User: What surface does this 64-residue minibinder cover on its target, a thioredoxin family protein from Mycoplasmatota?

Target: MFKELMWNEAENKIASTKDIVFFVEFTTKWCNDCKVMKPIVDSLAEQYSEDANIQFIKIDAEDSELFRNYTNKLQILKVPTHMIFLNNEIINKGYEYWPKEILNSWIEKALSLIEKEKIDY

Starting binder: DLPYESQERAQAALRLFFRLVNEGAPLDEEGYRLYRALIRNHYSGESAAELDRYLRRKMAEAAQ

In silico complex, binder last:
Amino acid sequence: MFKELMWNEAENKIASTKDIVFFVEFTTKWCNDCKVMKPIVDSLAEQYSEDANIQFIKIDAEDSELFRNYTNKLQILKVPTHMIFLNNEIINKGYEYWPKEILNSWIEKALSLIEKEKIDY
Amino acid sequence: DLPYESQERAQAALRLFFRLVNEGAPLDEEGYRLYRALIRNHYSGESAAELDRYLRRKMAEAAQ
Repeated sequence: MFKELMWNEAENKIASTKDIVFFVEFTTKWCNDCKVMKPIVDSLAEQYSEDANIQFIKIDAEDSELFRNYTNKLQILKVPTHMIFLNNEIINKGYEYWPKEILNSWIEKALSLIEKEKIDY
Repeated sequence: DLPYESQERAQAALRLFFRLVNEGAPLDEEGYRLYRALIRNHYSGESAAELDRYLRRKMAEAAQ
């Protein structure tokens, strides 16, 4: 389930939380393309609902003063924008439409980076 | 304006494509080739490359 946050709260959580993947979707209230992606990203959030290593965050980019704010490092120039963070680093970023399989692969890549340090028998 | 009209048609085609793929609708090899061309013209850099690899995989699966 996506948790709706202001960016300042989400940014603090991302910066202070280790070894948890954050899938963040930036939208606006007027974004028709976000309506197209909504069932896809909601399906991903449900798919991972029992995984303690990933959280889903939704940010209204206008409310957080990010949309086309060229001075902000996130560069949210189009909506929707999908970003994945791990250990306060951007793992993936993509504007607009993406197939579910590709978004899923971004998540799995990020999760695998957590598991890299585990001893494999 | 020409840039708006061209961009809107490309976005509409991509939107339809992503809906069809996500709904499991079948595309033949010619359909995937058409959407590869749209991807190359609309996305750039690493995004275009990632989508191109995805479409190549879907094309290979359709040939089976």

Advisor: It covers a target loop carrying Glu96, Tyr97, Trp98 and Pro99, and the helices on either side. Binder helix 1 lies against the loop and reaches target Asp33, Val36 and Ile40. Binder His42 and Tyr43 hydrogen-bond to the loop, while helix 3 runs over target Trp98, Pro99, Glu101 and Ile102. All structures and outcomes here are computed, not measured.

User: What does Arg57→Glu do to the binder?

Advisor: It is computed to be neutral, so the starting design remains the parent, the best so far. Arg57 in helix 3 forms a salt bridge with target Glu101, whereas glutamate finds no lasting partner. That bridge appears dispensable.

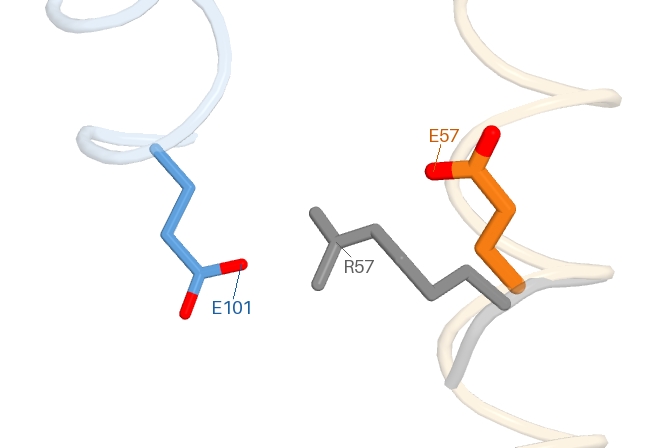
Arg57→Glu beside target Glu101, with the old side chain gray, the new one orange and target residues blue. Each close-up shows one of several predicted models, with close polar atoms joined by dashes; the description keeps to bonds found in a majority of the models.

User: And Tyr43→Phe/Tyr54→Asn/Arg57→Lys?

Advisor: This mutant is computed to be unfavorable. In the parent, loop residue Tyr43 hydrogen-bonds to the backbone of target Tyr97 and rests on Trp98, while Tyr54 covers target Pro99, Glu101 and Ile102. The mutant cannot be placed reliably. Losing a hydroxyl at 43 and a ring at 54 could both matter, but the three mutations are not separated.

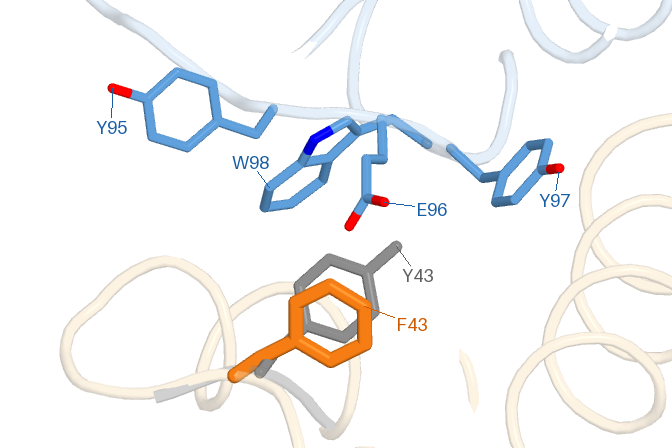
Tyr43→Phe, overlaid on the parent's pose, with target Tyr95, Glu96, Tyr97 and Trp98.

User: How about His42→Lys/Glu50→Tyr?

Advisor: The pair is also computed to be unfavorable. The parent's His42, in helix 2, hydrogen-bonds to target Glu96, and its Glu50 lies against target Trp98 and Ile102 while hydrogen-bonding to Trp106. Either arrangement might be disrupted, but the mutant's placement is too uncertain to tell.

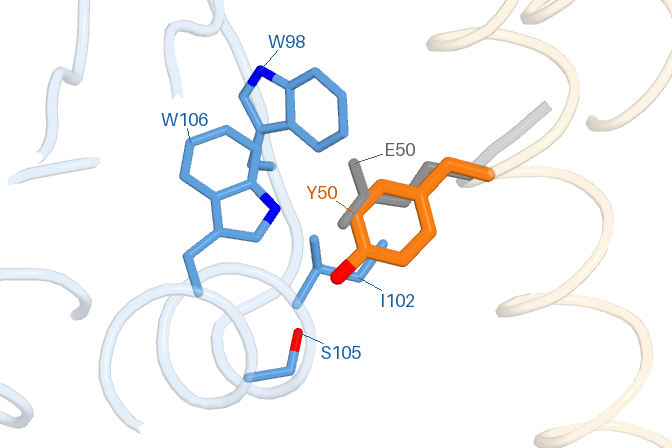
Glu50→Tyr, overlaid on the parent's pose, with target Trp98, Ile102, Ser105 and Trp106.

User: What happens with Tyr43→Leu?

Advisor: Leucine is computed to be unfavorable, with no dependable binding geometry. It stays hydrophobic but lacks the ring and hydroxyl, which suggests that tyrosine's contacts with target Trp98 and the Tyr97 backbone need more than a greasy side chain.

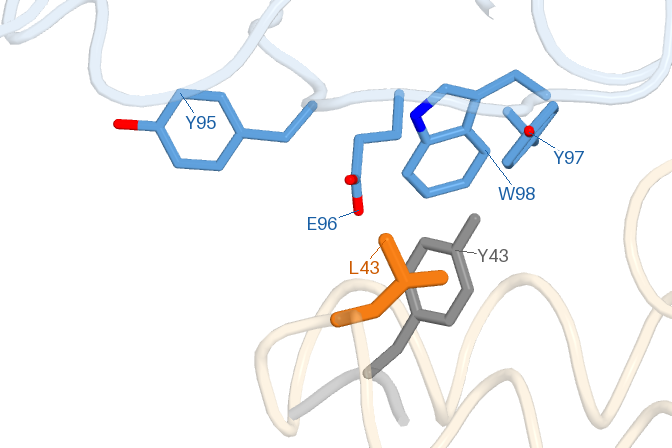
Tyr43→Leu with target Tyr95, Glu96, Tyr97 and Trp98.

User: And Asn41→His?

Advisor: This mutation is computed to be strongly favorable, and the mutant becomes the parent. Neither side chain at this helix 2 position keeps in touch with the target, so direct contacts do not explain the gain. An effect on the neighboring binder residues His42 and Tyr43 is one possibility.

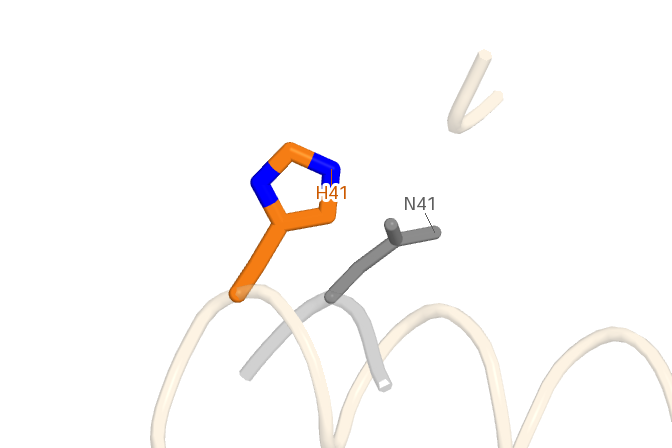
Asn41→His, with no target residue near enough to draw.

User: What does Glu50→Arg do?

Advisor: It is computed to be strongly unfavorable, and the binder's position becomes uncertain. Glutamate can accept a hydrogen bond from the ring NH of target Trp106. Arginine is a longer, oppositely charged donor, so it probably suits this spot beside target Trp98 and Ile102 poorly.

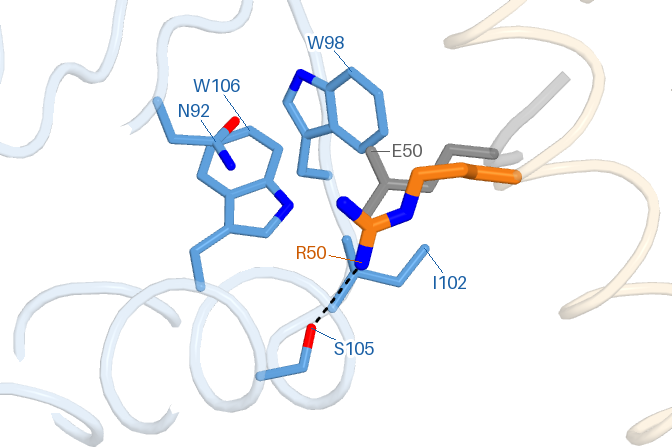
Glu50→Arg with target Trp98, Ile102, Ser105 and Trp106.

User: How about Ser47→Asp?

Advisor: Aspartate is computed to be unfavorable in this parent. Both side chains, early in helix 3, touch target Trp98, so no lost contact accounts for the result.

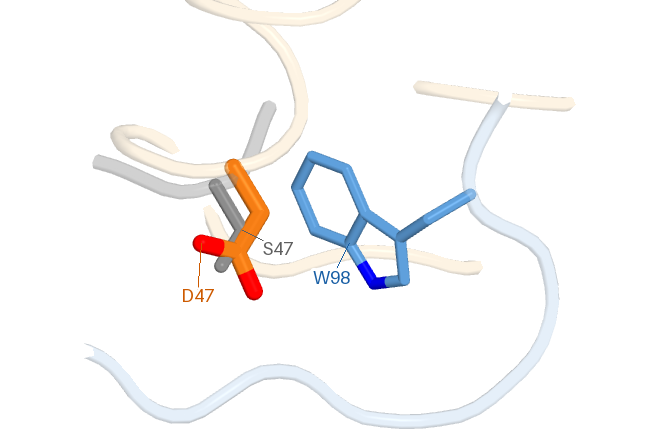
Ser47→Asp beside target Trp98.

User: And Tyr54→Met?

Advisor: That substitution is computed to be strongly unfavorable, leaving no well-defined complex. Tyrosine spreads over target Pro99, Glu101 and Ile102. Aromatic rings often sit well against proline, and a flexible methionine probably cannot supply the same flat surface.

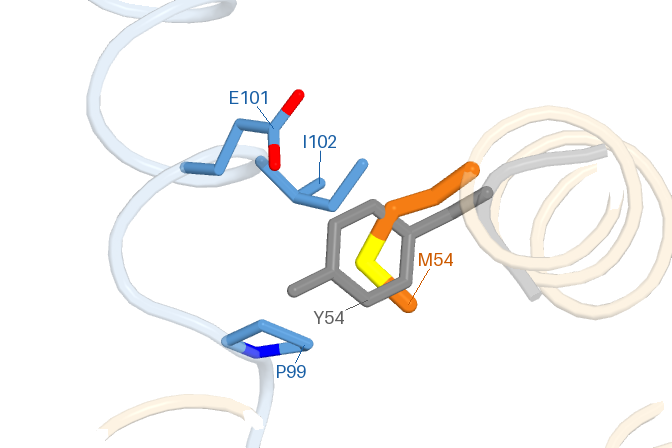
Tyr54→Met with target Pro99, Glu101 and Ile102.

User: What happens with His42→Arg?

Advisor: The mutant is computed to be strongly unfavorable. In the current parent, His42 makes a backbone hydrogen bond with target Lys78. Arginine instead forms a salt bridge with target Glu96, while binder Tyr54 gains a hydrogen bond and Lys58 a salt bridge to target Glu101. These gains leave the result unexplained, and show that added polar contacts need not improve predicted binding.

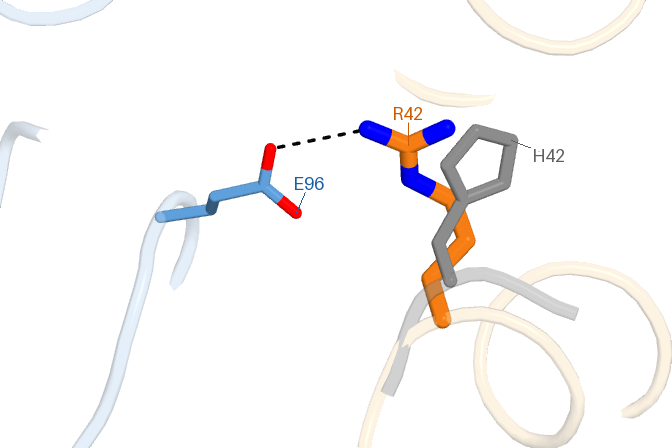
His42→Arg beside target Glu96.

User: And Glu5→Ala/Met59→Ile/Ala63→Gln?

Advisor: Together they are computed to be strongly unfavorable, and the mutant has no reliable placement. Binder Glu5, in the opening loop, and Met59 and Ala63, in helix 3, make no persistent target contact. The cause might lie in the binder's own fold, but the contacts do not reveal it.

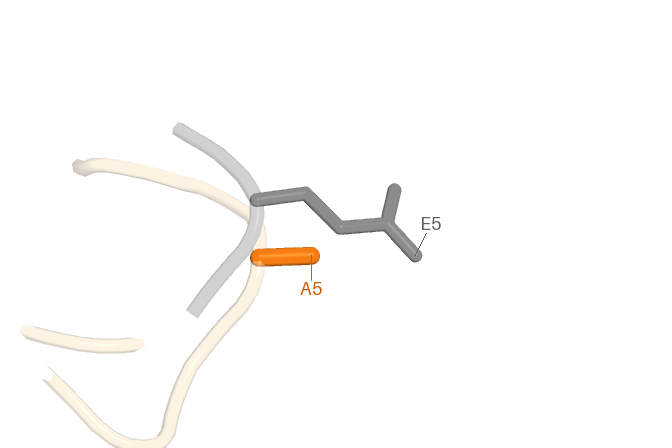
Glu5→Ala, with no target residue within drawing range.

User: How about Asn22→Tyr/Tyr43→Asn?

Advisor: This combination is computed to be strongly unfavorable. The parent's Asn22, in helix 1, only grazes target Ile40, while its Tyr43 holds target Trp98 and the Tyr97 backbone. The mutant's contacts cannot be trusted. Losing Tyr43 is a plausible cause given the leucine result, though added bulk at 22 may contribute.

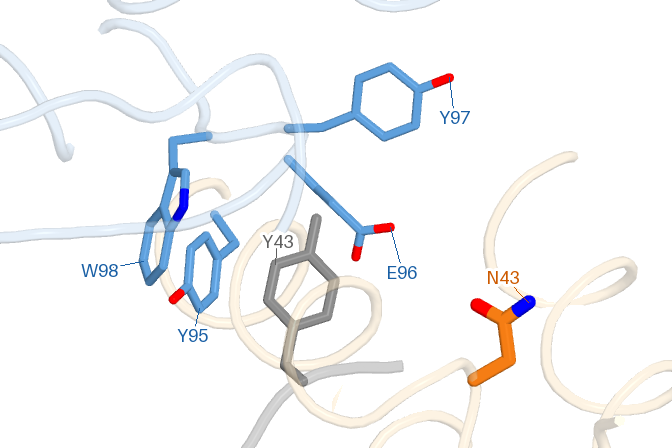
Tyr43→Asn, overlaid on the parent's pose, with target Tyr95, Glu96, Tyr97 and Trp98.

User: What does Arg19→Leu do?

Advisor: It is computed to be favorable and joins His41 in the parent. Arg19 in helix 1 has no stable contact by this stage, whereas leucine settles against target Val36, a nonpolar match that may explain the gain. Elsewhere, binder Tyr54 gains a hydrogen bond and Lys58 a salt bridge to target Glu101, and binder Glu50 loses touch with target Ile102.

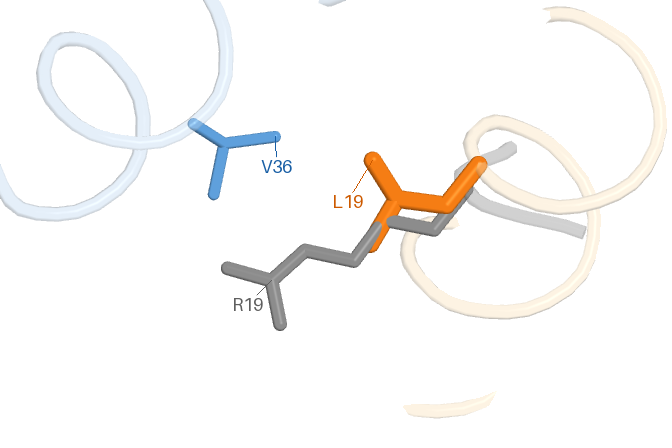
Arg19→Leu beside target Val36.

User: And Gln7→Glu/Gln11→Lys/Glu23→Ala?

Advisor: This helix 1 set is computed to be favorable, and all three carry forward. Gln11 only brushes target Asp33 and Tyr97, but lysine forms salt bridges with target Asp33 and Glu96 and lies along Tyr97. A positive charge between two acids is a likely explanation, although binder positions 7 and 23, which make no regular contact before or after, may contribute. Binder His42 also switches from target Lys78 to Glu96, binder Tyr43 leaves Glu96, and binder Asn22 loses its hydrogen bond to the target Lys100 backbone.

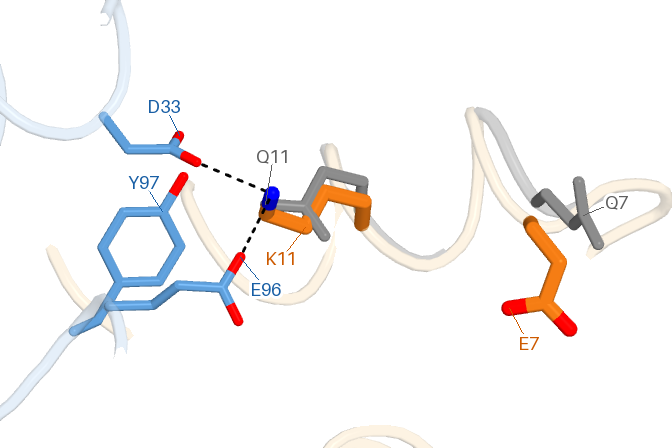
Gln11→Lys and Gln7→Glu with target Asp33, Glu96 and Tyr97.

User: What about Lys11→Arg/Phe18→Leu/Glu50→Tyr?

Advisor: The mutant is computed to be strongly unfavorable, with no trustworthy arrangement on the target. Phe18 in helix 1 normally nestles among target Val36, Met37, Ile40, Tyr97, Trp98 and Pro99, a space leucine may underfill. However, the binder's salt-bridging Lys11 and hydrogen-bonding Glu50 change too, so the loss cannot be assigned to one position.

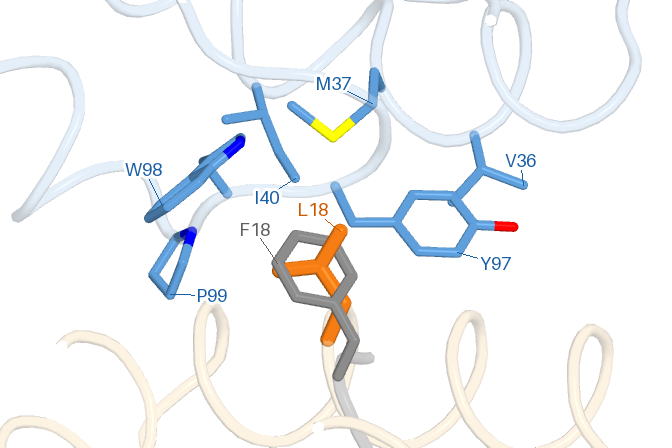
Phe18→Leu with target Val36, Met37, Ile40, Tyr97, Trp98 and Pro99.

User: And Ala37→Val/Gly45→Pro?

Advisor: The pair is computed to be favorable and enters the parent. Neither position, in helices 2 and 3 respectively, engages the target before or after. Binder Asn22 regains the target Lys100 backbone, binder His42 returns from target Glu96 to Lys78, and binder Tyr43 again touches Glu96. Proline may stiffen the start of helix 3, or valine may adjust internal packing, but neither effect is isolated.

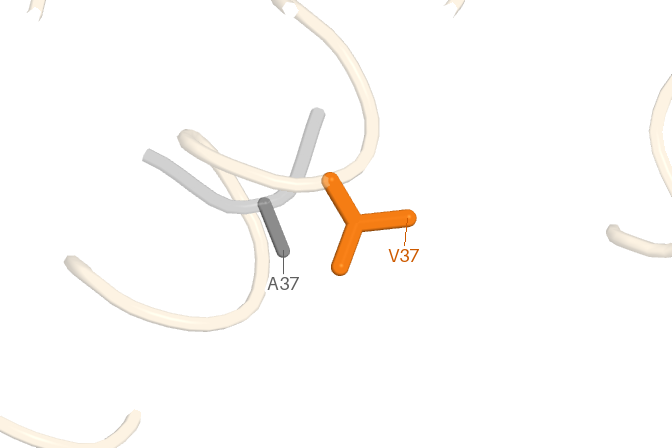
Ala37→Val, with no target residue close enough to show.

User: What does Ser47→Asp do in this parent?

Advisor: Here it is computed to be roughly neutral, so serine stays. Both residues again touch target Trp98. The earlier penalty seems to depend on the surrounding sequence, though aspartate helps in neither setting.

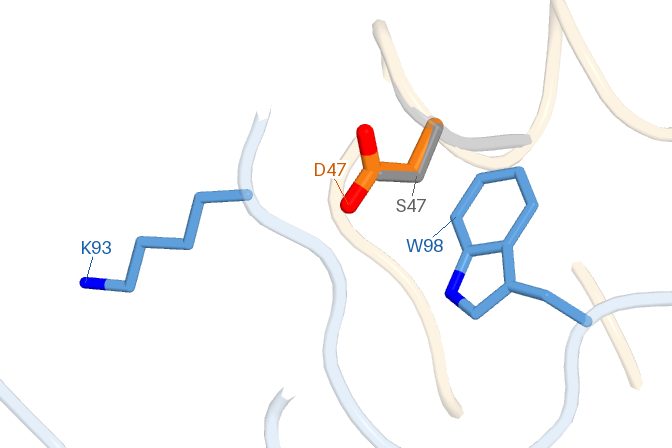
Ser47→Asp with target Lys93 and Trp98.

User: How about Arg15→Phe/Leu51→Trp/Arg57→Tyr?

Advisor: These mutations are computed to be strongly unfavorable together. Phe15 keeps arginine's contacts with target Val36 and Tyr97. Trp51 keeps leucine's with target Trp98 and Pro99, adding a hydrogen bond to the Tyr97 backbone, and Tyr57 gives up a faint contact with target Glu101. Meanwhile, binder Lys11, Leu19 and Asn22 lose their contacts with target Tyr97, Val36 and Lys100, respectively. The added bulk may be nudging helix 1 out of place.

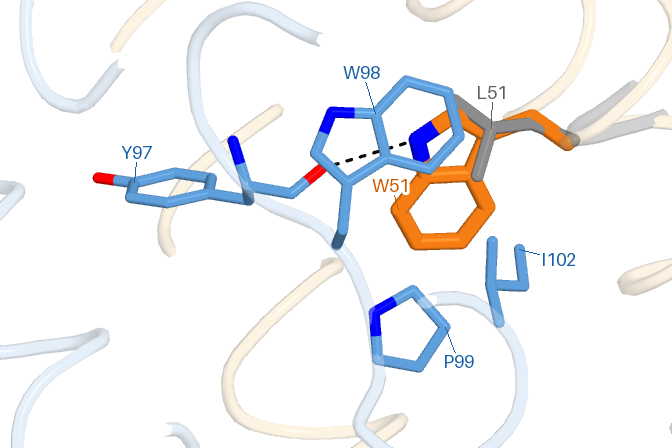
Leu51→Trp with target Tyr97, Trp98, Pro99 and Ile102.

User: Which design is best overall?

Advisor: The best carries Gln7→Glu/Gln11→Lys/Arg19→Leu/Glu23→Ala/Ala37→Val/Asn41→His/Gly45→Pro, a set computed to be strongly favorable relative to the start.

Final binder: DLPYESEERAKAALRLFFLLVNAGAPLDEEGYRLYRVLIRHHYSPESAAELDRYLRRKMAEAAQ

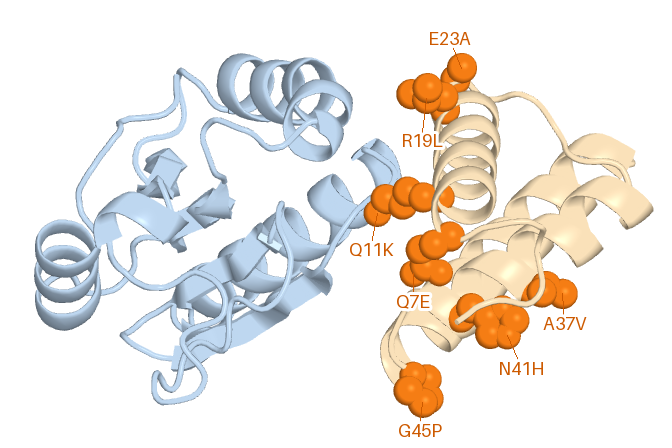
The final complex, with the target pale blue, the binder pale orange and side chains that differ from the start as orange spheres.

User: What does this target want from a binder?

Advisor: The predictions favor aromatic and nonpolar side chains around target Tyr97, Trp98 and Pro99, supplied by binder Phe18, Tyr43, Leu51 and Tyr54. Single mutations support the two tyrosines, while the case for Phe18 and Leu51 rests on contacts and combined mutations.

Around that core, they favor binder Leu19 against target Val36, a hydrogen-bond acceptor at binder 50 for target Trp106, and probably binder Lys11 between target Asp33 and Glu96. Binder Asn22 and Lys58 add polar contacts at the edge. Away from direct contact, His41 and the Val37/Pro45 pair also improve the binder's predicted fit.

They argue against arginine at binder 42 or 50, against giving up the rings at 43 or 54, and against adding aromatics at 15, 51 and 57 together.